# Shaping a minibinder against CKS2

Our target is human cyclin-dependent kinases regulatory subunit 2, or CKS2, a small partner of the cell-cycle kinases. The site is a set of strands and neighboring loops, mixing aromatic, aliphatic and charged side chains.

Here is the target: MAHKQIYYSDKYFDEHYEYRHVMLPRELSKQVPKTHLMSEEEWRRLGVQQSLGWVHYMIHEPEPHILLFRRPLPKDQQK

And here is our starting binder, a helical protein of 83 residues: SLVEELIRRFRERMERSGGNFEEEYAFLLSLHRKIREIARRASDEELERLREAFKEIVREFGGSDEDVERVERYFRWAFRELR

Co-folded model of the target and the binder:
């Protein structure tokens, strides 16, 4: 039986942002908009639970149920 | 070359992760900017070589046919968004 849990990846970084991707169960994939990036309210409504500041910044077309998030690094961690 | 360097780095990462494909896919996504830069400048033959090398490495470390197909799909998408 397939698990109905949302998968949260480890974080990865560049100079200015931290990134993570979140993988939705297949049954939720049809609820992912194909025409716009989701607001915080929208992805929380899908069940994604993560801290403030994460922005759905790009649609991952090869596997749309994989949500791509980023947020700015804290000031004390920026080079 | 940049293609050979990325292939080497991916292989090294796969060895360190023990072949965990979700970590490998996350690593691939972390390289996306570099892969797009290469796609802008490289020949079609170099791009095919990069894609096939990544697929071969995934299979070498125990990747399923589905894992290999995800890598294939990623590169075909990444190479189309050349701007």
């Amino acid at each position: 039986m397939a698990h109905k849990q949302i998968y949260y990846s480890d974080k990865y970084f560049d100079e200015h942002y931290e990134y993570r991707h979140v993988m939705l169960p297949r049954e939720l994939s049809k609820q992912v908009p194909k025409t716009h990036l989701m607001s915080e309210e929208e992805w929380r409504r899908l069940g994604v639970q993560q801290s403030l500041g994460w922005v759905h910044y790009m649609i991952h077309e090869p596997e749309p149920h994989i949500l791509l998030f980023r947020r700015p690094l804290p000031k004390d961690q920026q080079k | 070359s940049l293609v050979e360097e990325l292939i080497r780095r991916f292989r090294e990462r796969m060895e360190r992760s023990g072949g965990n494909f979700e970590e490998e896919y996350a690593f691939l996504l972390s390289l996306h900017r570099k892969i797009r830069e290469i796609a802008r400048r490289a020949s079609d033959e170099e791009l095919e070589r990069l894609r096939e090398a990544f697929k071969e490495i995934v299979r070498e470390f125990g990747g399923s046919d589905e894992d290999v197909e995800r890598v294939e799909r990623y590169f075909r998408w990444a190479f189309r968004e050349l701007r």

Every structure and binding effect you will meet is computed rather than measured. Each design makes a few swaps in the best binder so far, which we call the parent.

## Helix 4 and the target's M58–E63 loop

We begin with R70N and W77S. Binder R70 forms a salt bridge with target E63, while W77 lies across target M58, H60, E61 and P62. Under these swaps, the interface is predicted to become weaker. No reliable pose emerges, so we can only suspect that the lost charge, the lost ring, or both are responsible.

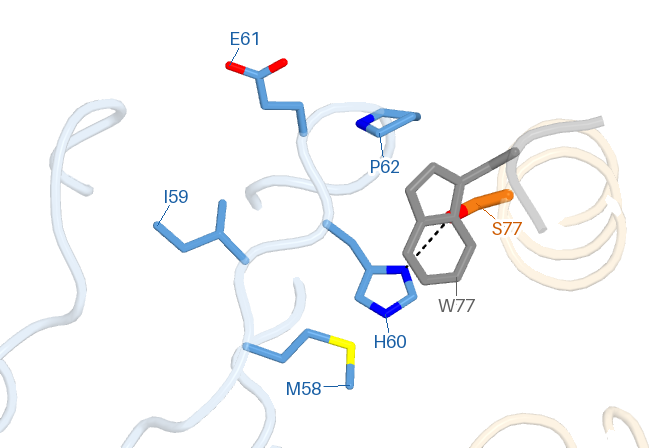
W77S, with the old side chain in gray, the new one in orange, and target M58 through P62 in blue. Each close-up shows one of several predicted models, with close polar atoms joined by dashes; only those that persist from model to model count as bonds in the text.

Next come R73I, W77Y and E81H. The tryptophan covers that same loop, R73 grazes target P62 and E63, and E81 has no regular partner. The computed binding call is weaker than the parent. Again the pose is uncertain. Tyrosine may be too small to replace tryptophan, but the other swaps cloud that reading.

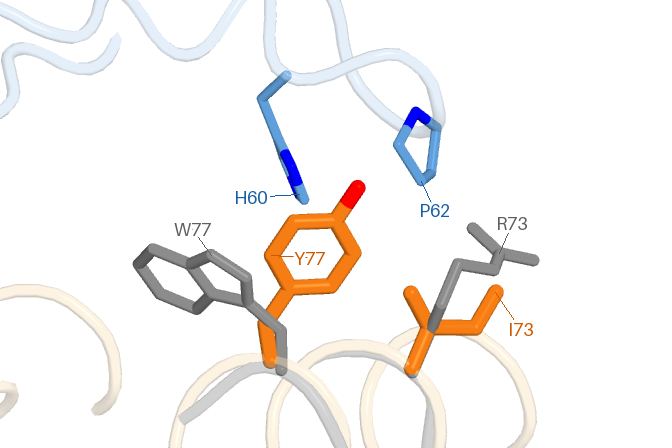
W77Y and R73I near target H60 and P62, with the old binder overlaid on the new pose.

## Helix 2 near target Y12 and Y19

Now take S30T, R33P and R36K. S30 rests on target Y12, R33 brushes target D14, and R36 makes no lasting contact. The predicted verdict is essentially unchanged binding, so we keep the starting parent. P33 settles against target Y12 and Y19, while T30 only skims target Y12 and H21. Perhaps gains and losses cancel.

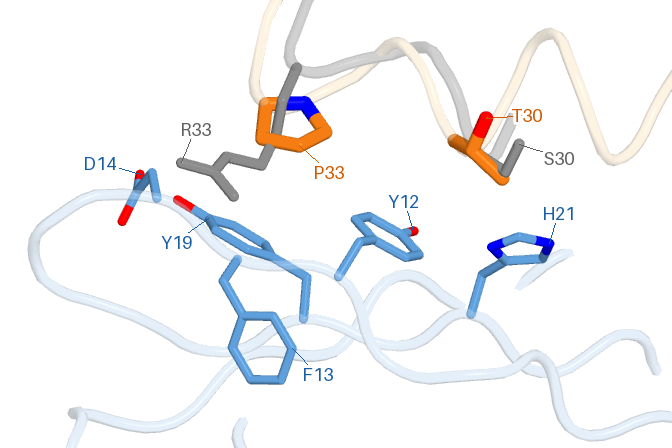
R33P and S30T near target Y12, D14, Y19 and H21, with the old binder overlaid on the new pose.

Suppose R33P comes with R41N and Y74F instead. R33 again starts beside target D14, R41 has no stable partner, and Y74, on helix 4, just reaches target H60 and P62. With these swaps, the modelled interface becomes stronger, and this design is our new parent. P33 meets target Y19, and F74 leans on target H60, although binder Y25 stops packing there. Since the proline also appeared in a neutral design, the phenylalanine is a plausible contributor, but nothing isolates it.

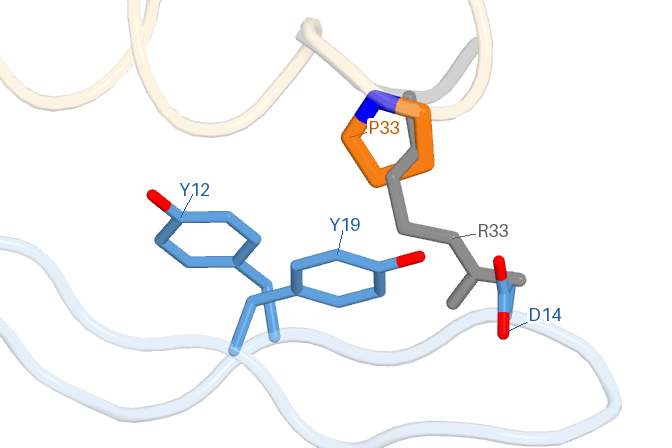
R33P near target Y12, D14 and Y19, with the old binder overlaid on the new pose.

## Helix 2 across the strands and loops

Consider Y25E with E81K. Y25 hydrogen-bonds to target H60 and E63 and touches target I66, while E81 sits near the like-charged target E61. The binding call here is a predicted weakening, with no dependable pose. A glutamate near target E63 may cost more through repulsion and lost packing than the lysine could recover.

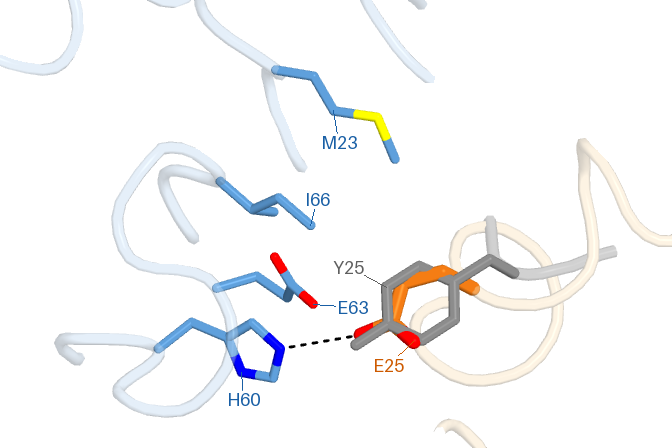
Y25E with target M23, H60, E63 and I66.

Then we have S30T and E72D, both conservative. S30 contacts target Y12, and E72 has no persistent contact. The computed verdict is about the same binding, and the parent stays. T30 still meets target Y12, suggesting that either small side chain serves. Elsewhere, binder Y25 and H32 lose their packing on target I66 and M58, respectively.

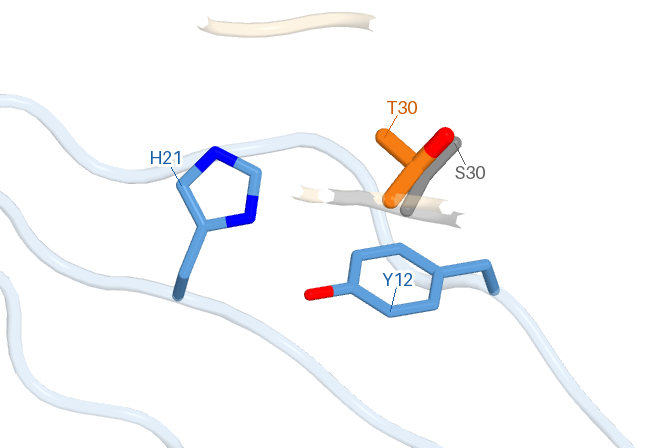
S30T with target Y12 and H21.

What about Y25D with W77L? The tyrosine engages target H60, E63 and I66, and the tryptophan spans the target loop around H60. Under this pair, the interface is expected to become far weaker. The binder cannot be placed with confidence. Removing both rings probably strips away buried surface, while aspartate brings negative charge toward an acidic loop.

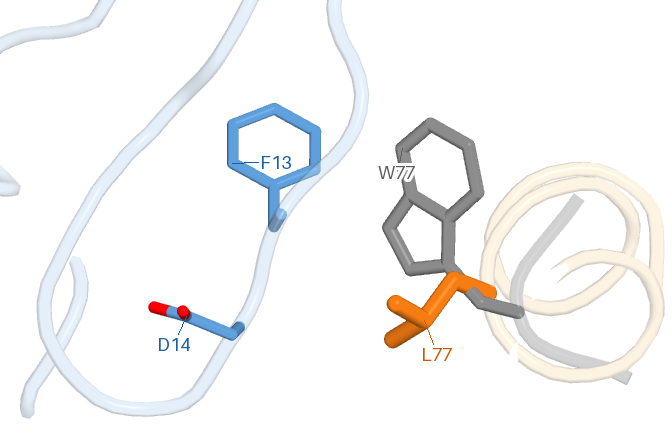
W77L with target F13 and D14, with the old binder overlaid on the new pose.

We turn to A26N, L28I and L47F. A26 lightly touches target H21, while neither leucine holds a target contact. The predicted binding call is improved, so all three swaps carry forward. N26 lies against target Y7 and hydrogen-bonds to target H21, although binder Y25 loses its bond to target H60 and its packing on I66. The amide seems to reach partners that alanine cannot. I28 and F47 make no lasting target contact, but could act through the binder's fold.

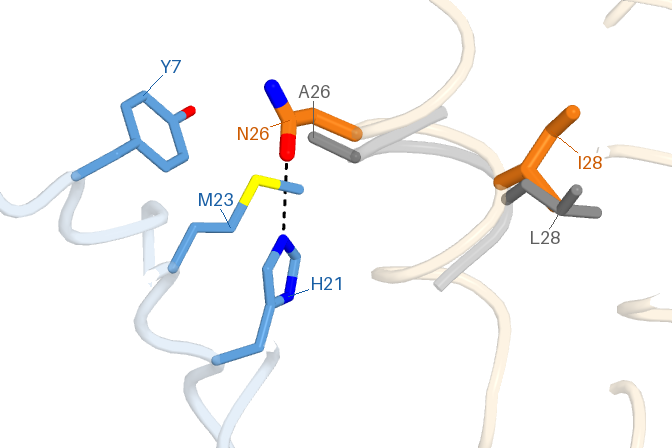
A26N and L28I with target Y7, H21 and M23.

## Both helices around target H21 and H60

Back on helix 4, we try R70K and W77I. R70 pairs with target E63, and W77 still covers target M58, H60, E61 and P62. The verdict is greatly reduced predicted binding, without a trustworthy pose. Lysine keeps the charge and isoleucine stays hydrophobic, so shape probably matters at one or both positions.

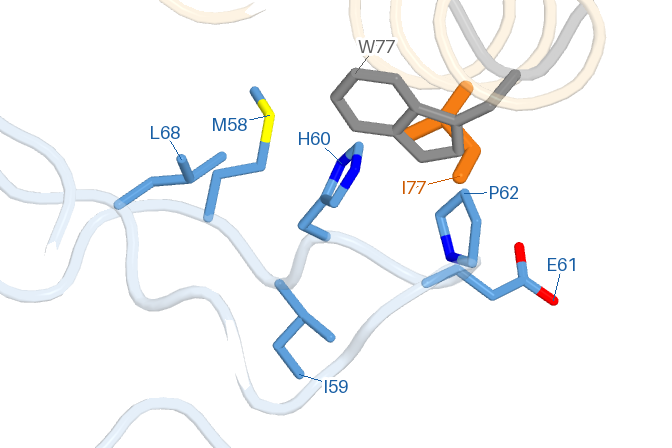
W77I with target M58 through P62 and L68.

Now combine H32W, F74A and L82I. H32 hydrogen-bonds to target Y57, both H32 and L82 touch target M58, and F74 rests on target H60. Under these swaps, the computed interface becomes weaker. W32 reaches target M58 and H60 but lacks the hydrogen bond, A74 merely grazes target P62, and I82 loses steady contact. The larger ring apparently cannot repay those losses.

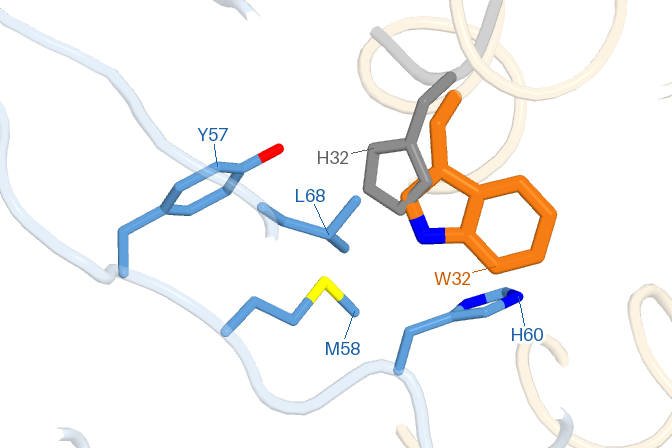
H32W with target Y57, M58, H60 and L68.

The next design carries N26A, L29Q and S30L. N26 engages target Y7 and H21, L29 nestles among target H21, H60 and I66, and S30 meets target Y12. The modelled binding call is much weaker than the parent. The pose shifts: A26 and L30 hold no contacts, Q29 lies against target Y12 and H21, and binder W77 leaves target H60. Making position 29 polar may unseat the helix, though any of these swaps could contribute.

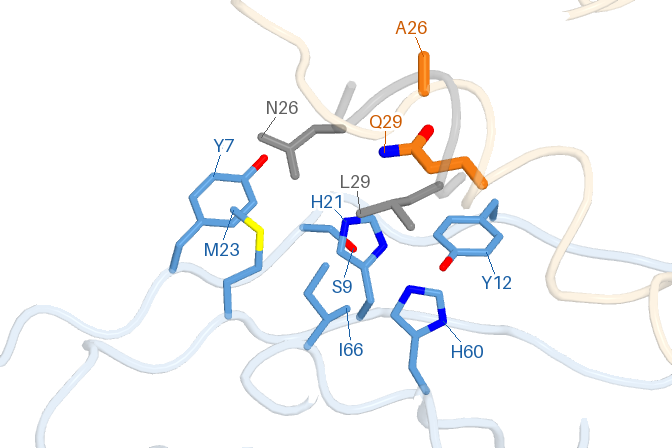
L29Q and N26A with target Y7, Y12, H21, H60 and I66.

Here are Y25R and F74Y. In this parent, Y25 hydrogen-bonds to target E63, and F74 contacts target H60. The predicted verdict is reduced binding. Yet R25 forms a salt bridge with target E63 and touches target M23 and I66, while Y74 still meets H60. The cost may lie elsewhere: binder L29 leaves target H60, and binder H32 loses its bond to target Y57. A new salt bridge need not improve the whole interface.

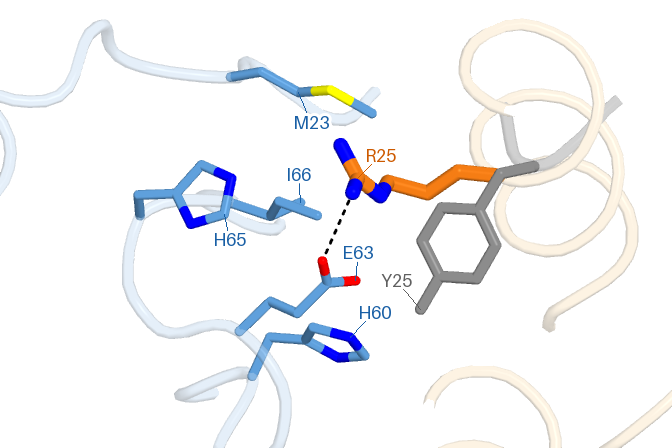
Y25R with target M23, H60, E63 and I66.

Now pair S30T with F74K. The serine sits against target Y12, the phenylalanine against target H60. Under this pair, the interface is predicted to become slightly stronger, giving us a new parent. T30 keeps its partner, while K74 both packs against and hydrogen-bonds to target H60. Binder N26 gains a bond to target Y7, and binder H32 loses its bond to target Y57. Earlier designs with S30T were neutral, which hints that lysine's long chain and polar tip help.

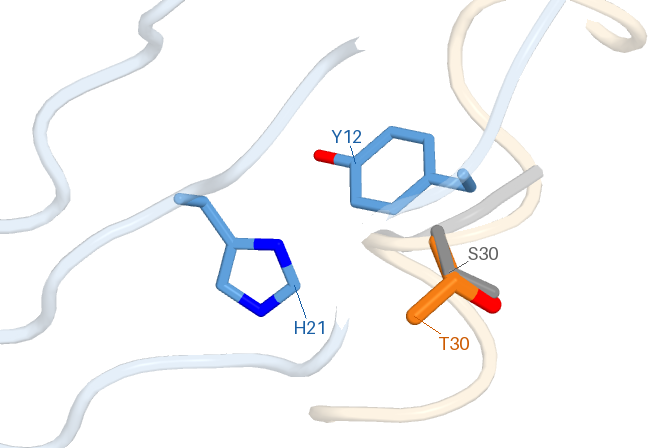
S30T beside target Y12 and H21.

Take E37L with K74F. E37 has no regular target partner, and K74 has that dual contact with target H60. The computed binding call is weakened, so the parent stands. L37 makes no lasting contact either. F74 keeps the packing without the hydrogen bond, and binder N26 loses its bond to target Y7. This again points toward lysine, although E37L could share the blame.

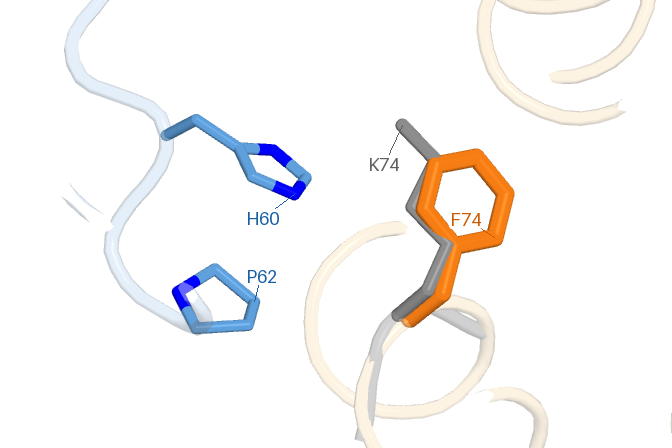
K74F with target H60 and P62.

## The whole interface

The best design carries A26N, L28I, S30T, R33P, R41N, L47F and Y74K. Its predicted binding is far better than the starting binder's, with moderate confidence in the modelled interface.

Its sequence is: SLVEELIRRFRERMERSGGNFEEEYNFILTLHPKIREIARNASDEEFERLREAFKEIVREFGGSDEDVERVERKFRWAFRELR

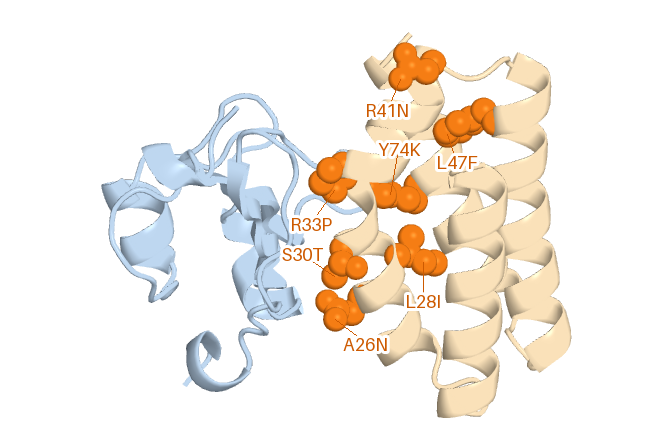
The final complex, with the target in pale blue, the binder in pale orange, and side chains that differ from the start as orange spheres.

So what does CKS2 want? On helix 2, the predictions favor tyrosine at 25 bonding to target E63, asparagine at 26 bonding to target Y7 and H21, and leucine at 29 against target H21, H60 and I66. They accept serine or threonine at 30 beside target Y12, and proline at 33 against target Y12 and Y19.

On helix 4, they favor a broad tryptophan at 77 over the target's M58–P62 stretch and lysine at 74 bonding to target H60. Arginines at 70 and 80 pair with target E63 and E61, though position 80 was never varied.

The predictions discourage acids at 25, smaller side chains at 77, alanine at 74, and a polar 29 alongside a bulky 30. Because the swaps always came in groups, read these as preferences of combinations rather than proof about any single residue.